# Designing a nanobody against Wanjuvirus deoxynucleoside monophosphate kinase

Target kinase: MKVILLNGPIGSGKDTIGAALFRALVQRGLRVRMASFKAAIWKVLGRHFGLTTEQVKHLQCAHDNRVLKERPQALLYGRSTREALIYISEEVVKPNCGVDYFGRQVADYLQGDERYDDPFDFAIITDSGFIEELQPVAHRYSSYVFRLMGRGTFEGDSRRYLEWAECVEAGVLAMKDIHLEEGHPEYAVDEILLSIN

Starting nanobody (both chains numbered sequentially): QVQLVESGGGLVQAGGSLRLSCAASGRTSNIAPVGWFRQAPGKEREFVAVVSWIWGTIDYAHSVKGRFTISRDNAKNTVYLQMNSLKPEDTAVYYCAVTVDGGRGGPTKYWGQGTQVTVSS

In silico complex, binder last:
């Protein structure tokens, strides 16, 4: 299985490009799945606060809203969803499970059950931005990093552009900068498809 | 299995040049990135340069940019590191490393044994 990692800021169109890559690869008859480092943290949050699947979905919806993500939540003992995710990451997971825990969770998810599942050809991850999360994935899977350049900003985000040095050390097979054109996400999609051919 | 042999190290005066070679042998068909790393005595290994075999993209550590050039000879399965304007702080053991795409087996990283570069004042 090959892993495509999109590394870009909010406003780069990473989710649009990821969805288009997914559709294009499926249209070619390939087995493709989406994965997210962020999905793993929501699972831990739900377990830590003793929440149901519906309660976690409610909080995820609140987090997708710029205003509601700052609102205190009774289910989180007065924390906002933003504060709770920081708390889970920095106070619960990293001290007890290691800085690479979310990467290990995604790598395990991508493996599935090899005894019963048909193998996937590709996985697409759109929320990369920490080498510690990427390292367990790149250690197990043939991984390709695409940095989405020219649109969006990492301002106010703990994520950043990954560097060649750290990606090579982690076992990434290739990395490339994709220079975005406003209004033309299909150009980025086409370039990525040609690169993974 | 891939085997890597570095050569071209030695003693050189500051301002001089050396060319390192990394020859790959064995099952080389799935080599992806080829990189140079160095380790000075008492220091951690550090990145120097990389070339992506797949895409031909190249990058350098900031400390060597403009002085070092990585290149490849596909016919010989060899990667070169041309080191110009050498400084005493470039003194280290230089290693080449490759990552091989193992498909379902995942990536595997191979290291050479290293070659000593000594730059005198």
């Amino acid at each position: 299985m090959k892993v495509i990692l999109l590394n870009g800021p909010i406003g780069s169109g990473k989710d649009t490009i990821g969805a288009a890559l997914f559709r294009a690869l499926v249209q070619r008859g390939l087995r493709v799945r989406m994965a997210s480092f962020k999905a793993a943290i929501w699972k831990v949050l739900g377990r830590h606060f003793g929440l149901t699947t519906e309660q976690v979905k409610h909080l995820q919806c609140a987090h997708d809203n710029r205003v509601l993500k700052e609102r205190p939540q009774a289910l989180l003992y007065g924390r906002s969803t933003r504060e709770a995710l920081i708390y889970i990451s920095e106070e619960v997971v990293k001290p007890n499970c290691g800085v690479d825990y979310f990467g290990r969770q995604v790598a395990d998810y991508l493996q599935g059950d090899e005894r019963y599942d048909d193998p996937f050809d590709f996985a697409i991850i759109t929320d990369s931005g920490f080498i510690e999360e990427l390292q367990p994935v790149a250690h197990r899977y043939s991984s390709y990093v695409f940095r989405l350049m020219g649109r969006g900003t990492f301002e106010g985000d703990s994520r950043r552009y990954l560097e060649w040095a750290e990606c090579v050390e982690a076992g990434v097979l290739a990395m490339k900068d994709i220079h975005l054109e406003e209004g033309h996400p299909e150009y980025a999609v086409d370039e990525i498809l040609l690169s993974i051919n | 299995q891939v085997q890597l042999v570095e050569s071209g190290g030695g003693l050189v005066q500051a301002g001089g040049s050396l060319r390192l070679s990394c020859a790959a042998s064995g099952r080389t068909s799935n080599i992806a990135p080829v990189g140079w790393f160095r380790q000075a005595p008492g220091k951690e290994r550090e990145f120097v340069a990389v070339v992506s075999w797949i895409w031909g993209t190249i990058d350098y550590a900031h400390s060597v940019k403009g002085r070092f050039t990585i290149s490849r000879d596909n016919a010989k399965n060899t990667v070169y590191l041309q080191m110009n304007s050498l400084k005493p702080e470039d003194t280290a053991v230089y290693y080449c490393a490759v990552t091989v795409d193992g498909g379902r087996g995942g990536p595997t990283k191979y290291w050479g044994q290293g070659t000593q570069v000594t730059v005198s004042s």

Every structure and effect on binding here is computed, a judgment of a modelled interface rather than a measurement.

## CDR3 near target Ser142

How does binding shift, if at all, when the binder takes Asp101 to Ser and Arg104 to Glu? It is predicted to shift sharply downward. In the template, the best design so far, Asp101 hydrogen-bonds to target Ser142 and rests against Leu173, while binder Arg104 meets target Pro119. The variant cannot be placed reliably, perhaps because it needs those contacts. The starting design remains the template until a round improves on it.

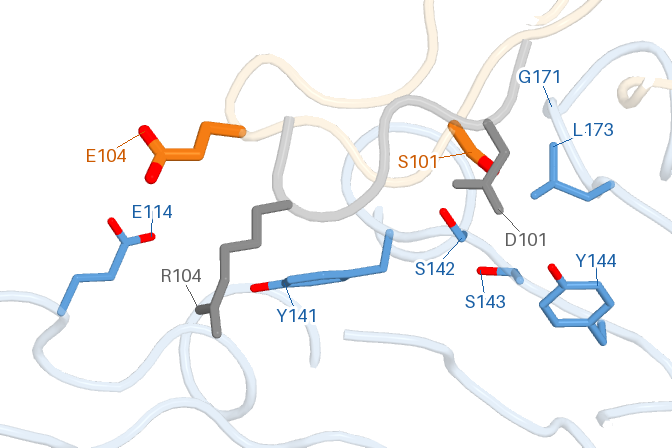
Asp101 to Ser and Arg104 to Glu are overlaid on the template's pose, with old side chains gray, new ones orange, and target residues, including Ser142 and Leu173, blue. Only one of the repeated predictions is pictured each time, with dashes for its possible hydrogen bonds; a bond that most other predictions lack is treated as absent in the text.

## Around target Trp164

Suppose Thr57 to His and Asp59 to Glu are introduced. Is binding predicted to drop? Yes, steeply. Binder Thr57 only grazes target Trp164 and Met175, while binder Asp59 lies against that tryptophan. Both replacements are larger and may crowd it, but no dependable pose confirms this.

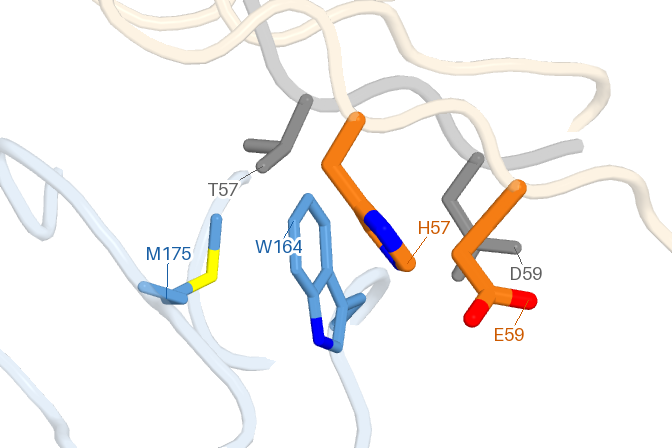
Thr57 to His and Asp59 to Glu appear beside target Trp164 and Met175.

Are Val50 to Tyr and Ser52 to Asn a help, a hindrance, or neither? A major hindrance, by prediction. Binder Val50 sits against the target helix at Trp164 and Val168, and binder Ser52 skims the surface nearby. The variant's placement is uncertain; tyrosine may be too bulky for valine's space.

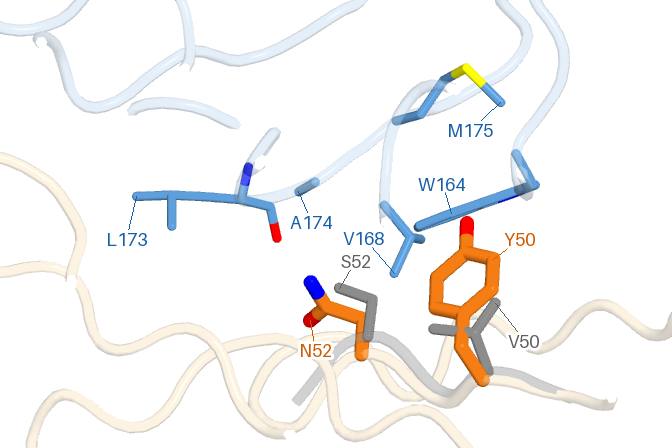
Val50 to Tyr and Ser52 to Asn are overlaid on the template's pose near target Trp164, Val168 and Leu173.

Which way does binding move with Ala32 to Met and Asp59 to Met? Predicted binding falls. The original residues touch target Leu173 and Trp164, respectively. Methionine could suit such hydrophobic partners, yet no reliable pose emerges, suggesting that fit matters too.

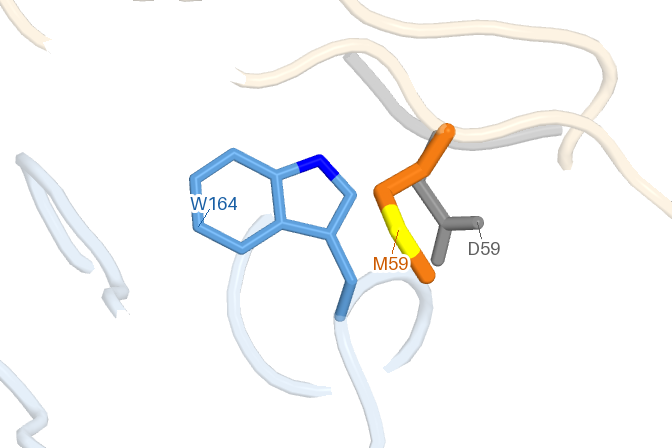
Asp59 to Met appears beside target Trp164.

## CDR1 and CDR3 along target His139 and Leu173

Assume Pro33 to Tyr and Pro107 to Ile. Is binding expected to drop? Yes, greatly. Binder Pro33 contacts target Leu173, and binder Pro107 nestles against target His139 and Tyr141. The variant has no trustworthy pose. Replacing rigid prolines with bulkier residues may reshape both loops.

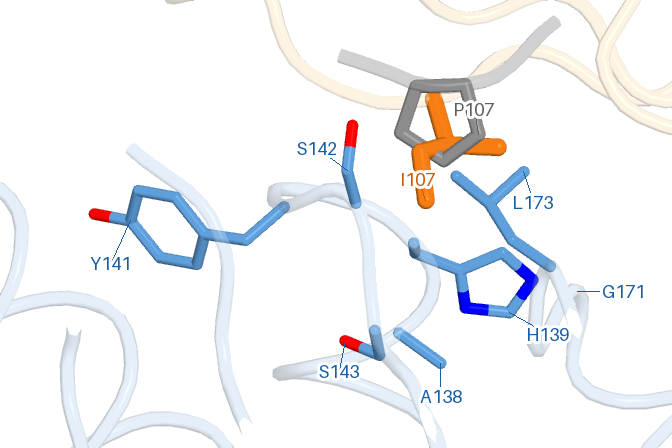
Pro107 to Ile appears with target His139, Tyr141 and Leu173.

What is the verdict on Gly103 to Asp with Pro107 to Ile? A large predicted hindrance. Binder Gly103 brushes target Met1 and Ser142. Aspartate adds charge and restricts the backbone, while the proline facing target His139 is again removed. Either could explain why the variant cannot be positioned with confidence.

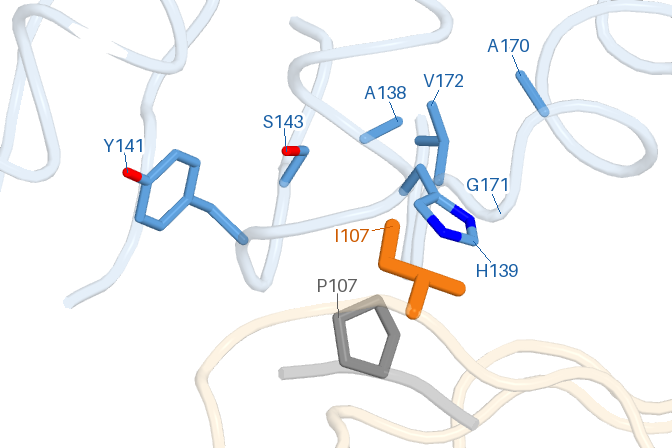
Pro107 to Ile is overlaid on the template's pose near target His139 and Tyr141.

Does binding shift with Arg104 to Ser and Pro107 to Ser? The computed shift is far downward, with no settled pose. Small, polar serines may not replace the original contacts with target Pro119, His139 and Tyr141. The recurring losses suggest that binder Pro107 matters, though it is never changed alone.

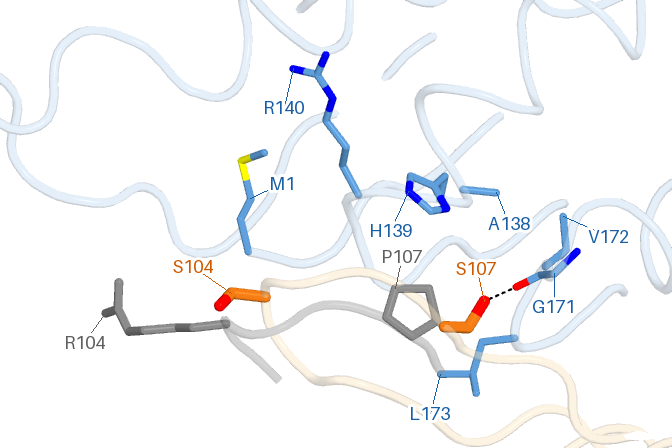
Pro107 to Ser and Arg104 to Ser appear with target Met1, His139 and Arg140.

Given Asp101 to Ala and Gly106 to Trp, is binding predicted to fall? Yes, by a wide margin. Alanine cannot make aspartate's side-chain hydrogen bond to target Ser142, and tryptophan adds bulk where glycine just reaches target Arg140. Without a credible pose, both remain possible causes.

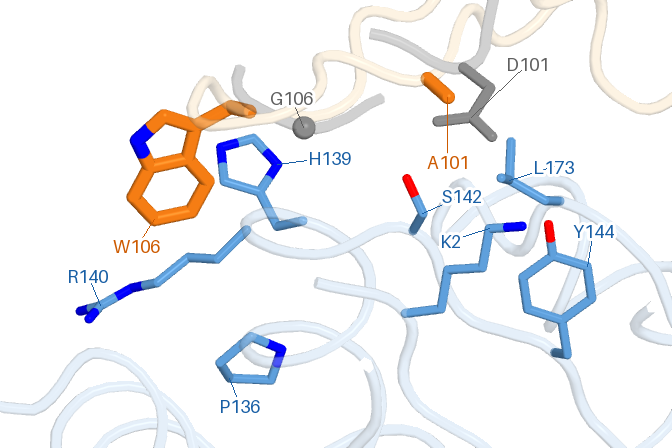
Asp101 to Ala and Gly106 to Trp appear with target Arg140, Ser142 and Leu173.

Do Ala32 to Ser and Thr99 to Tyr help, hinder, or do neither? They hinder predicted binding. Both original residues lean on target Leu173. Binder Ser32 now hydrogen-bonds to that residue's backbone, while binder Tyr99 bonds to the backbone of target Val168 and contacts Val168, Gly171 and Leu173. These richer contacts do not explain the loss.

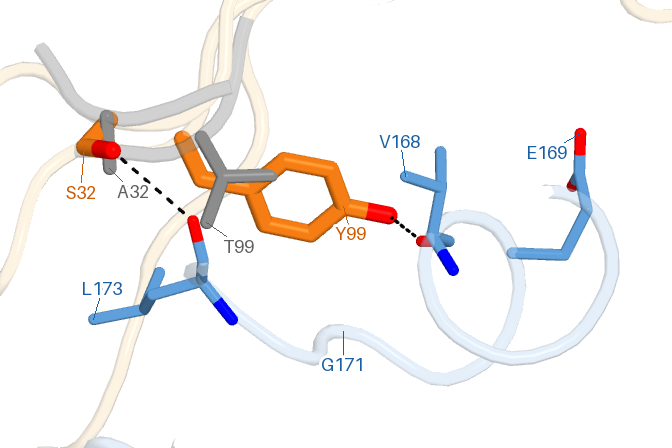
Thr99 to Tyr and Ala32 to Ser appear with target Val168, Gly171 and Leu173.

## Between target Trp164 and Met175

How does binding respond to Pro33 to Leu and Thr57 to Asn? It is predicted to rise sharply. Binder Leu33 keeps the contact with target Leu173 and also reaches Trp164. Binder Asn57 turns threonine's glancing touch into a hydrogen bond with the backbone of target Met175. Either gain may outweigh binder Thr99 losing its contact with target Leu173. This variant becomes the template.

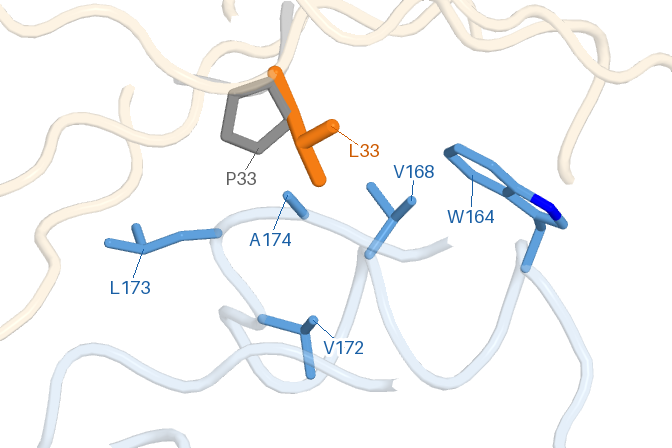
Pro33 to Leu appears with target Trp164 and Leu173.

Suppose Val50 to Lys and Asp59 to Asn are added. Is binding predicted to drop? Yes. Binder Lys50 loses valine's contact with target Trp164 and scarcely reaches Val168, while binder position 59 trades target Trp164 for Ala165. Elsewhere, binder Ser52 and Ile54 gain contacts, but Phe37, Phe47 and Pro107 lose some. A charged lysine may suit this hydrophobic patch poorly.

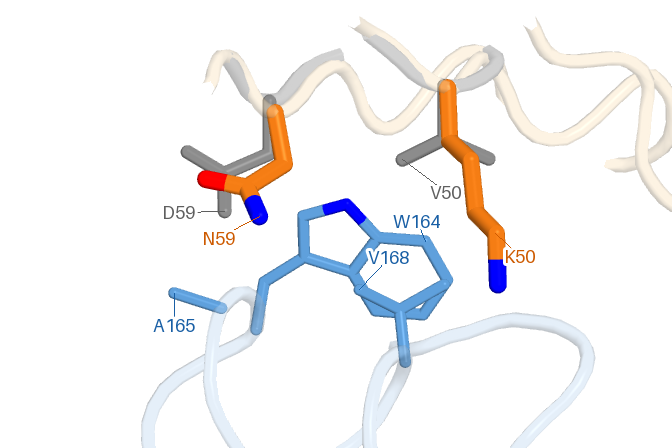
Asp59 to Asn and Val50 to Lys appear near target Trp164, Ala165 and Val168, with the template overlaid on the new pose.

## The target strands around Tyr144

What is the verdict on Ala32 to Asn with Asp101 to Phe? A severe hindrance to modelled binding, leaving the pose unresolved. Both original residues touch target Leu173, which larger side chains may crowd. Phenylalanine also lacks a polar group to offer target Ser142.

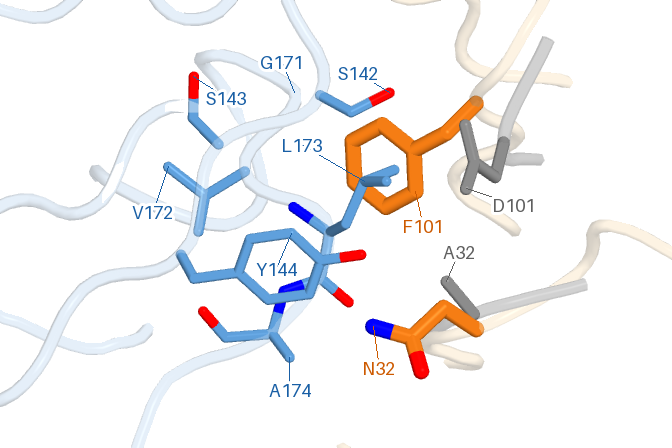
Asp101 to Phe and Ala32 to Asn are overlaid on the template's pose near target Ser142, Tyr144 and Leu173.

Where does binding go with Ile54 to Val and Trp55 to Phe? Far downward, in the prediction. Binder Val54 sits more snugly against target Tyr144 and Ala174 than isoleucine does. Binder Phe55 retains tryptophan's target neighbours: Tyr144, Phe146, Ala174, Met175, Lys176 and Ser195. However, the hydrogen bond to the Ser195 backbone disappears. Phenylalanine's smaller ring and missing NH are plausible causes, though this round does not isolate them.

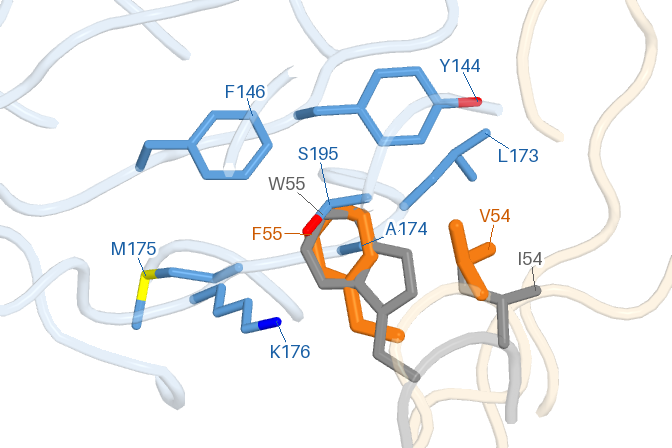
Trp55 to Phe and Ile54 to Val appear with target Tyr144, Phe146, Ala174 and Ser195.

## The target's Leu173 loop and the interface rim

Assume Leu33 to Asn and Thr108 to Lys. Is binding predicted to drop? No, it is predicted to rise. Binder Asn33 exchanges leucine's packing against target Trp164 and Leu173 for hydrogen bonds to the backbone of Val172 and Leu173. An amide can both donate and accept such bonds, which may suit this loop. Neither residue at binder position 108 touches the target consistently, though lysine could act indirectly. Both changes join the template.

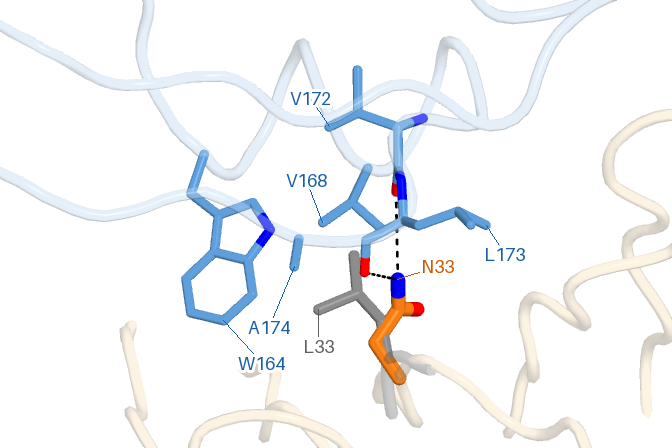
Leu33 to Asn appears with target Trp164, Val172 and Leu173.

Are Ile58 to Thr and Gly105 to Arg a help, a hindrance, or neither? Neither, really: predicted binding stays about level. Binder position 58 grazes target Trp164 either way, and binder Arg105 brushes target Arg140 where glycine has no lasting contact. Both positions seem peripheral, and the template is kept.

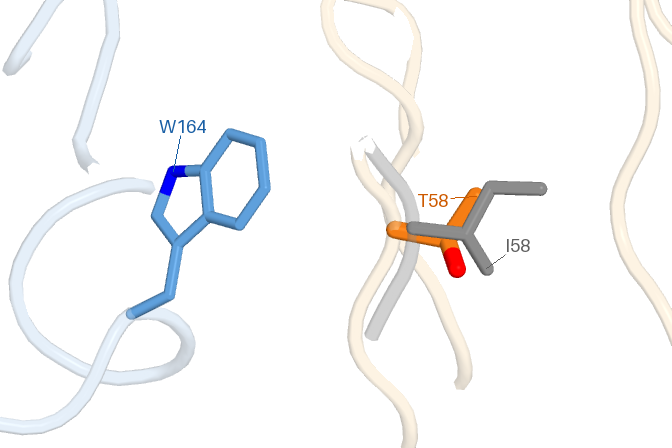
Ile58 to Thr appears beside target Trp164.

## The whole interface

The best design carries Pro33 to Asn, Thr57 to Asn and Thr108 to Lys. Its interface is modelled with confidence, and its predicted binding is far better than the start's.

Its sequence: QVQLVESGGGLVQAGGSLRLSCAASGRTSNIANVGWFRQAPGKEREFVAVVSWIWGNIDYAHSVKGRFTISRDNAKNTVYLQMNSLKPEDTAVYYCAVTVDGGRGGPKKYWGQGTQVTVSS

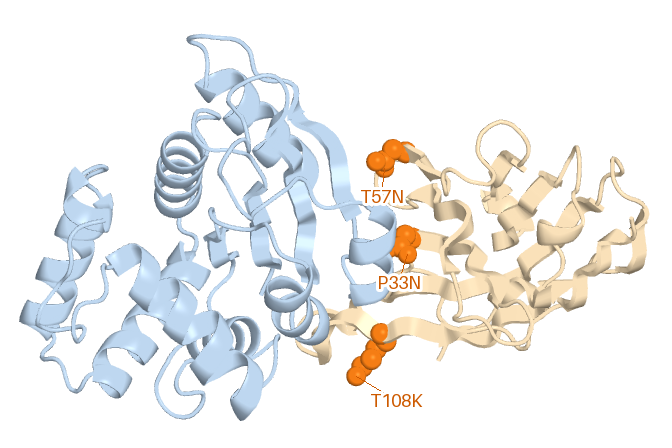
The final complex shows the target in pale blue and the binder in pale orange, with side chains that differ from the start as orange spheres.

Because changes come in pairs, single-position lessons are inferences. The predictions favor binder amides at positions 33 and 57 that reach the target backbone at Val172, Leu173 and Met175. They also favor keeping binder Trp55 across the target strands with its bond to Ser195, binder Asp101 at target Ser142, and binder Pro107 against target His139 and Tyr141. The target helix from Trp164 to Glu169 appears to suit the binder's compact Val50 and short Asp59, alongside the untested framework aromatics Phe37 and Phe47.

On these predictions, avoid enlarging binder positions 32 and 50, replacing Pro107, or removing the hydrogen-bonding groups at 55 and 101. Extra contacts alone, as with Ser32 and Tyr99, do not guarantee better predicted binding.